An exposed phenylalanine on a β-strand is the landmark of this site, a surface of strands and loops bordered by a helix. It belongs to a PPC domain-containing protein from unclassified Elusimicrobiota, and the sequence here may be just one domain of that protein.

Target: MIFKLNYGEDITQAITEKCRRKKIKSAFVFFIGAVKIATIGYYNQKTKKYKKIFINKPMEIVSGIGNISVKEGKQFLHAHISLADKKGKLSGGHLFSPTIVFACEVFIIPQKQKLVRKFDEKTGLFLW

Starting minibinder, 64 residues: DEEIKRAGRELAMKLVKENPKYKKKVIDMAQFVSTQNGEKNPEEEDLLDAFMIVGLIELRKLRQ

The predicted pose of the binder on its target:
Amino acid sequence: MIFKLNYGEDITQAITEKCRRKKIKSAFVFFIGAVKIATIGYYNQKTKKYKKIFINKPMEIVSGIGNISVKEGKQFLHAHISLADKKGKLSGGHLFSPTIVFACEVFIIPQKQKLVRKFDEKTGLFLW
Amino acid sequence: DEEIKRAGRELAMKLVKENPKYKKKVIDMAQFVSTQNGEKNPEEEDLLDAFMIVGLIELRKLRQ
Repeated sequence: MIFKLNYGEDITQAITEKCRRKKIKSAFVFFIGAVKIATIGYYNQKTKKYKKIFINKPMEIVSGIGNISVKEGKQFLHAHISLADKKGKLSGGHLFSPTIVFACEVFIIPQKQKLVRKFDEKTGLFLW
Repeated sequence: DEEIKRAGRELAMKLVKENPKYKKKVIDMAQFVSTQNGEKNPEEEDLLDAFMIVGLIELRKLRQ
């Protein structure tokens, strides 16, 4: 399934909502495009907390890669994003909101395997 | 960066006061944020982020 996001949408919210409407509970997700602003994260493995970085400038989406699963009964997008600035310098991490679309083309490959996330005490993350 | 986040929160607060549809948008966004943060229920910080996100989306529309 291939579609584009609307200008001004939040990437995670828009993809998650599309999967909810289409009743897609398990999928591969890829996206490319550009954002007006972005929020990326880094997981501190000692404190088991994310550090979020807000990028208040236009960036190229060099790659967006993730999956759809079920977390506590709802569709959940886990994605990482690689972003390039106007000089081509890359930065990236875990995709968080707000990350606001300028243009975004999305490819979703639904899967038959059920993926349900549960809390994992070793990592402090919800894993499937 | 804090200035634009504050502007987003302020716009969303104004929109919620003026339009009932934005109250639902903020509530739905707070649930979404809490889920992304691995929380069972929204916390005060998640609500603040929800206002900010909803407001930033609307600000970016207005600047076009």

All structures are computed rather than measured, as is every verdict on whether a substitution strengthens, weakens or preserves binding.

In the starting model, the binder's N-terminus and first helix lie against that phenylalanine, target Phe54. Helix 2 reaches target Thr12, Gln13, Lys71 and Phe76, while helix 3 covers target Ile37, Pro98 and Ile100. Each variant is made from, and compared with, the baseline: the best design up to that point.

M29Y, in helix 2, is computed to be unfavorable. The methionine only grazes target Gln13, and with tyrosine there is no reliable model of the complex. A rigid ring may fit less easily than a flexible chain, but so faint a contact explains little.

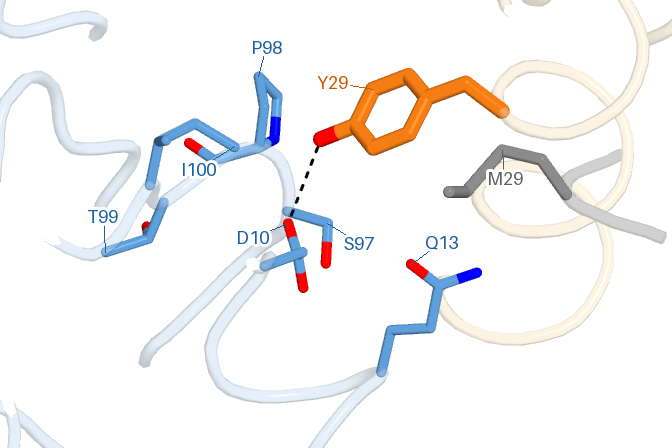
M29Y, with the old side chain in gray, the new one in orange and target residues, including Asp10, Gln13 and Pro98, in blue. These views use one predicted model apiece and draw its polar contacts as dashes; the text goes by what most predictions agree on, which may be fewer bonds.

At the N-terminus, D1Y is computed to be unfavorable. The aspartate rests against target Phe54, and one might expect an aromatic partner to do better there, yet the variant cannot be placed with confidence. Losing a negative charge that suits the start of a helix could be part of the cost.

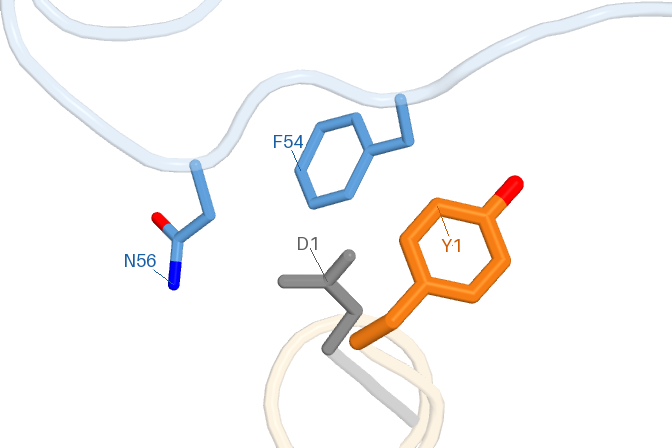
D1Y beside target Phe54 and Asn56.

T35D, in helix 2, is computed to be favorable and becomes the baseline. Aspartate keeps the threonine's backbone hydrogen bond to target Lys71 and its packing against Phe76. It adds a salt bridge to target Lys74, although it also comes near the like charge of Glu72. The bridge is a tempting explanation, but simply removing a β-branched residue from the helix could matter too.

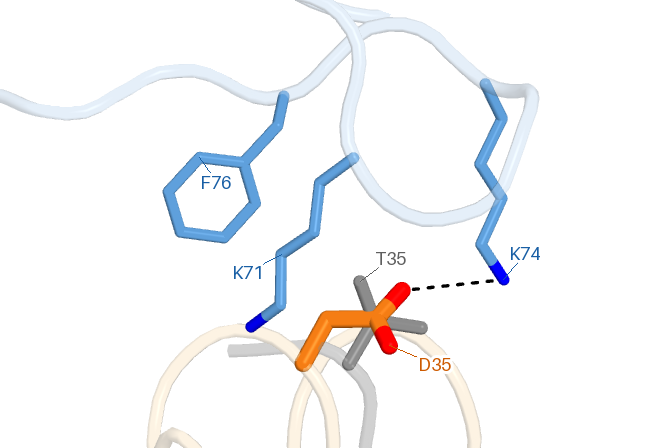
T35D with target Lys71, Lys74 and Phe76.

For K40I, in the loop after helix 2, the computed effect is strongly unfavorable. The lysine lies against target Phe119, whereas the isoleucine variant has no dependable binding mode. A short, branched side chain probably cannot reproduce lysine's reach toward the ring, and it may also constrain the loop.

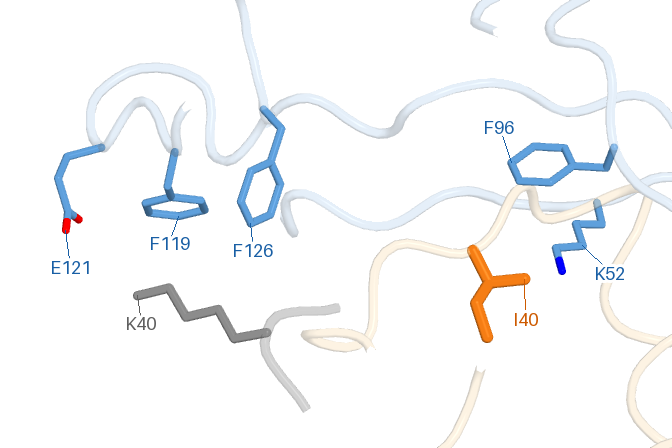
K40I laid onto the earlier design's pose, near target Phe119, Glu121 and Phe126.

I57F, in helix 3, is computed to be strongly unfavorable. The isoleucine makes an aliphatic contact with target Ile100, and the docking becomes uncertain with phenylalanine. Both side chains are hydrophobic, so the likelier problem is the size and shape of the ring.

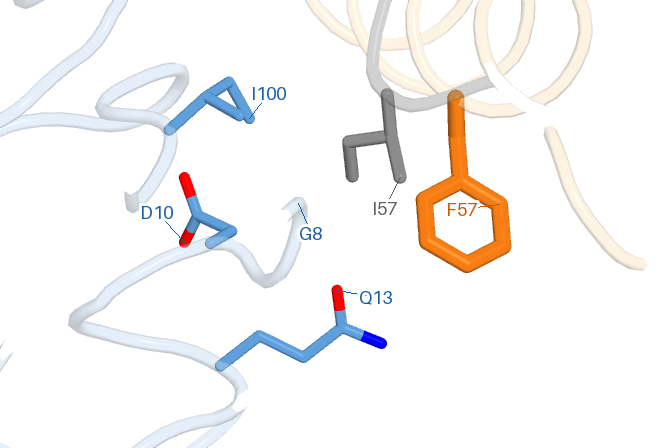
I57F among target Gly8, Asp10, Gln13 and Ile100.

Back in helix 2, Q36L is computed to be very unfavorable. In the baseline, the glutamine sits against target Phe96 and hydrogen-bonds to both the backbone and the side chain of Ser97. Leucine cannot make those bonds, which plausibly explains the loss, though the variant gives no trustworthy structure to check.

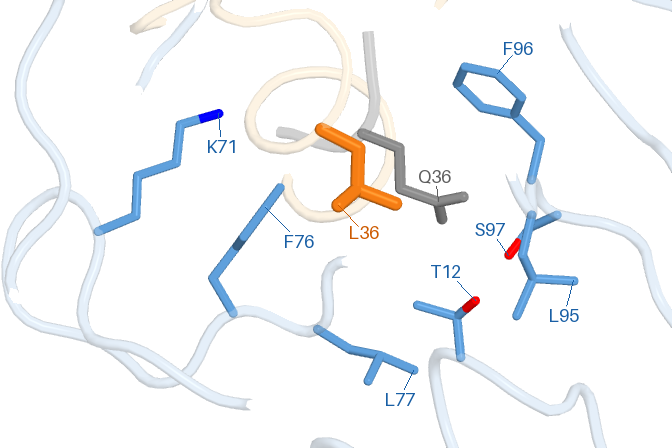
Q36L superimposed on the earlier design's pose, with target Phe76, Phe96 and Ser97.

Q31N, on the same helix, is computed to be neutral and is not kept. The glutamine just brushes target Lys74, and the shorter asparagine makes no consistent contact. There was apparently little to lose.

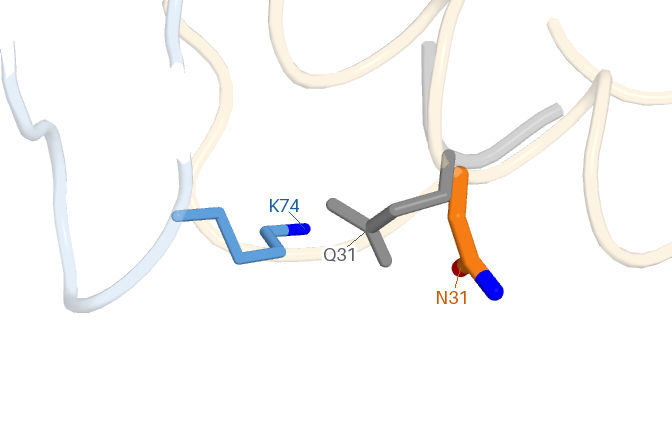
Q31N and target Lys74.

With D35A, computed binding is essentially unchanged, so the aspartate stays. Alanine retains the backbone hydrogen bond to target Lys71 and the contact with Phe76, while shedding both the attraction to target Lys74 and the repulsion from Glu72. Those charge effects may roughly cancel. In any case the salt bridge looks dispensable, and the earlier gain may owe more to removing threonine.

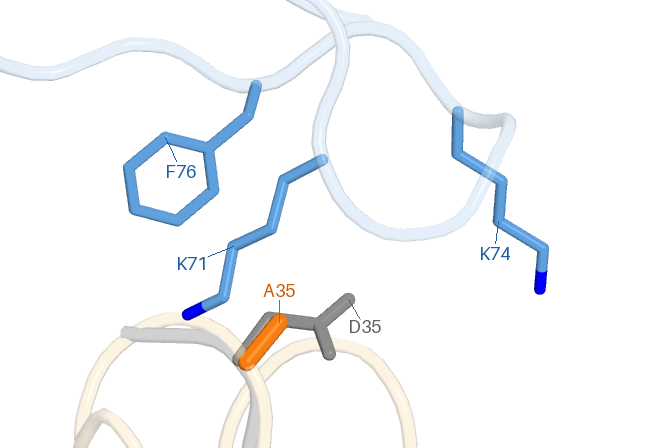
D35A facing target Lys71, Lys74 and Phe76.

F32L, in helix 2, is computed to be strongly favorable, making T35D+F32L the baseline. Phenylalanine lies across Gln13 and Thr16 of the target's helix, while leucine settles against Thr12 and Gln13. Farther off, binder Arg60 picks up a contact with target Ile37. The smaller hydrophobe may let the whole binder seat more comfortably.

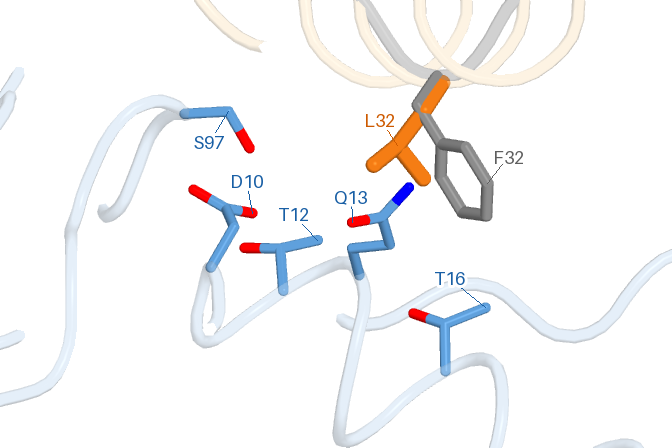
F32L against target Thr12, Gln13 and Thr16.

Just past helix 2, the loop substitution G38N is computed to be neutral. Glycine scarcely reaches target Lys71 and Phe126, whereas asparagine hydrogen-bonds to the former and leans on the latter. Binder Asp35 also ends up clear of target Glu72. These apparent improvements bring no predicted benefit, for reasons the contacts do not reveal, and glycine is retained.

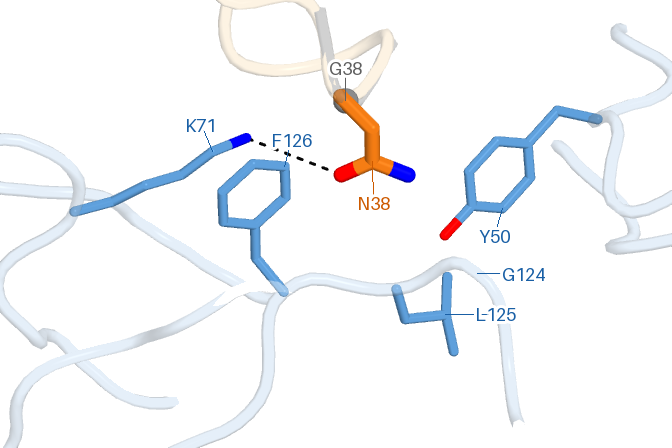
G38N near target Tyr50, Lys71 and Phe126.

N37Y, at the end of helix 2, is computed to be strongly unfavorable. Like asparagine, tyrosine hydrogen-bonds to target Lys52, and it adds packing against Tyr50, Lys52 and Phe96. Elsewhere, binder Asp49 gains a salt bridge to target Lys52 and binder Ile57 touches target Ile100, while binder Arg60 loses target Ile37. The contacts do not account for so large a penalty, a reminder that a fuller-looking interface need not be predicted to bind better.

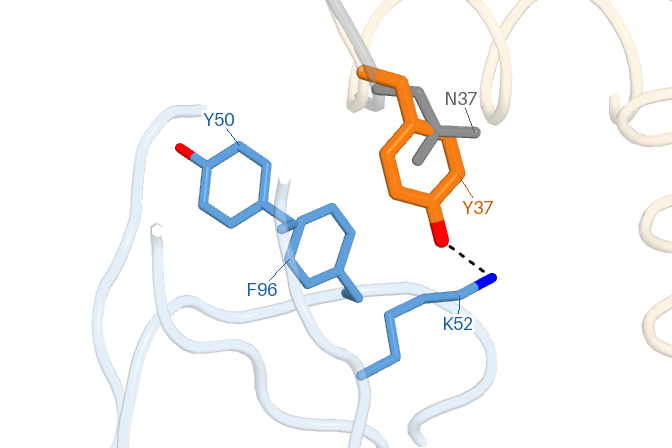
N37Y with target Tyr50, Lys52 and Phe96.

The computed effect of L32K is highly unfavorable. Leucine fits against target Thr12 and Gln13, but lysine yields no convincing complex. Partly burying a charge is probably costly here. Taken with the phenylalanine result, this suggests a position suited to a medium-sized, nonpolar side chain.

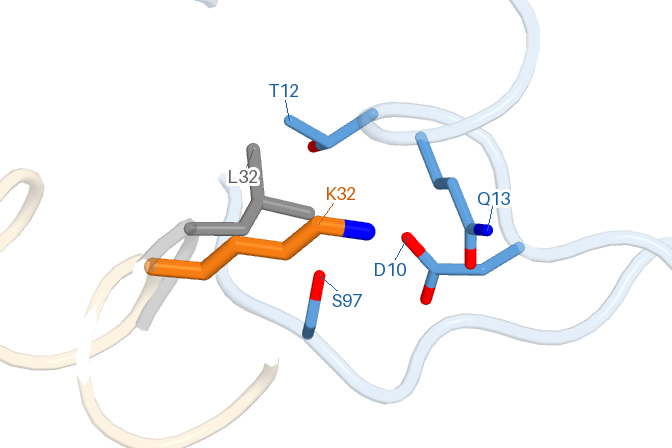
L32K near target Asp10, Thr12, Gln13 and Ser97.

R60V, late in helix 3, is computed to be strongly favorable and joins the baseline. Arginine contacts target Lys36, Ile37 and Ile100, with a backbone hydrogen bond to Lys36 and another hydrogen bond to Asn56, but it holds its positive charge close to that lysine. Valine gives up those bonds and nestles against target Tyr7, Lys36 and Ile100. Binder Leu56 also gains target Ile37 and Pro98, binder Ile4 gains target Asn56, and binder Asp35 is no longer close to target Glu72. Relief of repulsion and closer nonpolar packing probably both contribute.

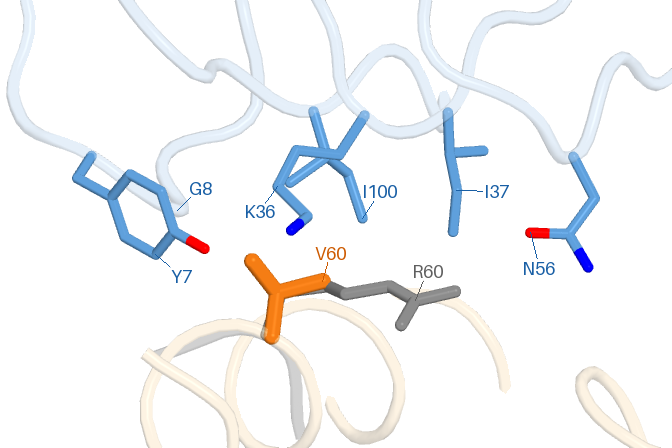
R60V among target Tyr7, Lys36, Ile37, Asn56 and Ile100.

One residue along, K61Y is computed to be unfavorable. Lysine rests on Gly8 in a target loop, while tyrosine finds no lasting partner. The ring seems unable to follow the path of the flexible chain.

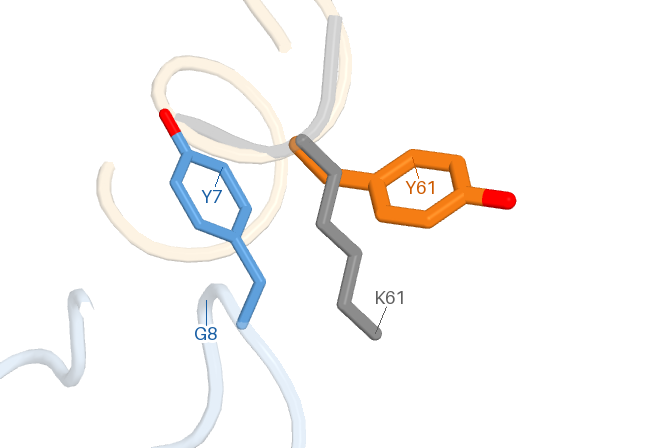
K61Y beside target Tyr7 and Gly8.

Q31D, in helix 2, is computed to make no real difference and is set aside. Despite its complementary charge, aspartate only skims target Lys74, as glutamine does. Binder Asp35 moves back toward target Glu72 and binder Gln36 loses its contact with target Thr12, with no evident net cost. Position 31 appears peripheral.

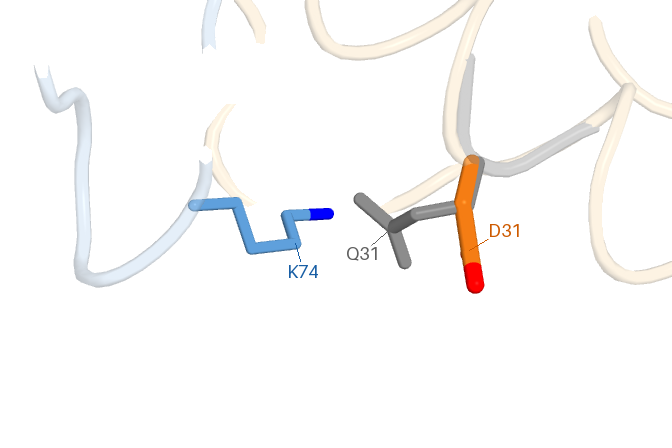
Q31D and target Lys74.

In helix 3, I53V is computed to be neutral, leaving the baseline as it is. Valine covers target Ser97 and Pro98 just as isoleucine does, so the extra carbon seems unnecessary. Meanwhile, binder Ile57 meets target Ile100 and binder Asp35 approaches target Glu72.

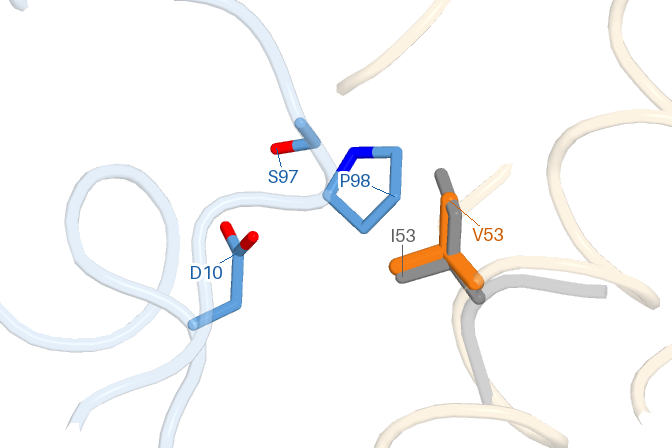
I53V with target Asp10, Ser97 and Pro98.

D35L leaves computed binding about where it was and is not carried forward. Leucine keeps the backbone hydrogen bond to target Lys71 and trades the salt bridge for broader packing across target Lys71, Glu72, Lys74 and Phe76, while binder Gln36 loses target Thr12. Since alanine and leucine each match aspartate, the useful feature may be a well-placed backbone without threonine's β-branch.

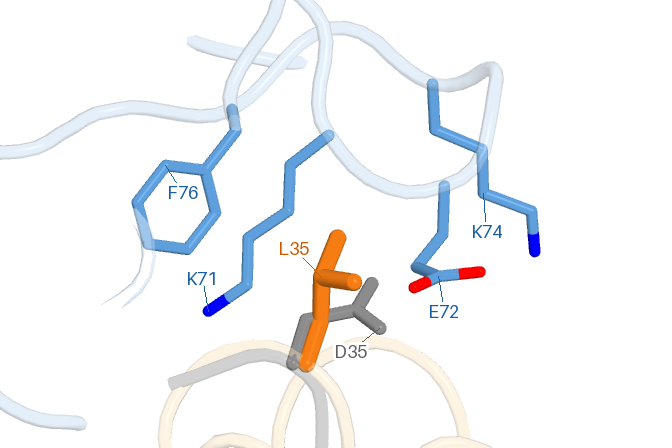
D35L against target Lys71, Glu72, Lys74 and Phe76.

The best design overall is T35D+F32L+R60V. It is computed to be far more favorable than the start, and its interface is predicted with confidence.

Final design: DEEIKRAGRELAMKLVKENPKYKKKVIDMAQLVSDQNGEKNPEEEDLLDAFMIVGLIELVKLRQ

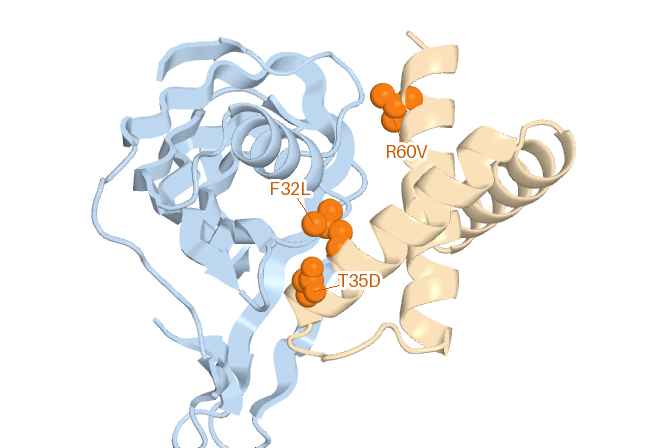
The whole final complex, with the target in pale blue, the binder in pale orange and the side chains of T35D+F32L+R60V as orange spheres.

Against this target, the predictions favor compact aliphatic side chains surrounding a few well-placed polar ones. The largest gains come from leucine at binder position 32, against target Thr12 and Gln13, and valine at position 60, against target Tyr7, Lys36 and Ile100. Binder Met52, Ile53 and Leu56 cover target Pro98, with valine serving equally at 53, while binder Asp1, Ile4, Lys5 and Leu56 surround target Phe54. On the polar side, the models favor glutamine at 36 to bond with target Ser97 and asparagine at 37 for target Lys52, along with lysines at 40 and 61 to reach target Phe119 and Gly8. Binder position 35 holds its backbone bond to target Lys71 with aspartate, alanine or leucine, while threonine is less suitable. Positions 31 and 38 tolerate the small polar substitutions tried.

The predictions argue against positive charge at binder positions 32 and 60, and against swapping Gln36 or Lys40 for a branched hydrophobe. They also discourage aromatic bulk: rings fare worse at binder positions 1, 29, 32, 37, 57 and 61, even where the target offers an aromatic neighbor.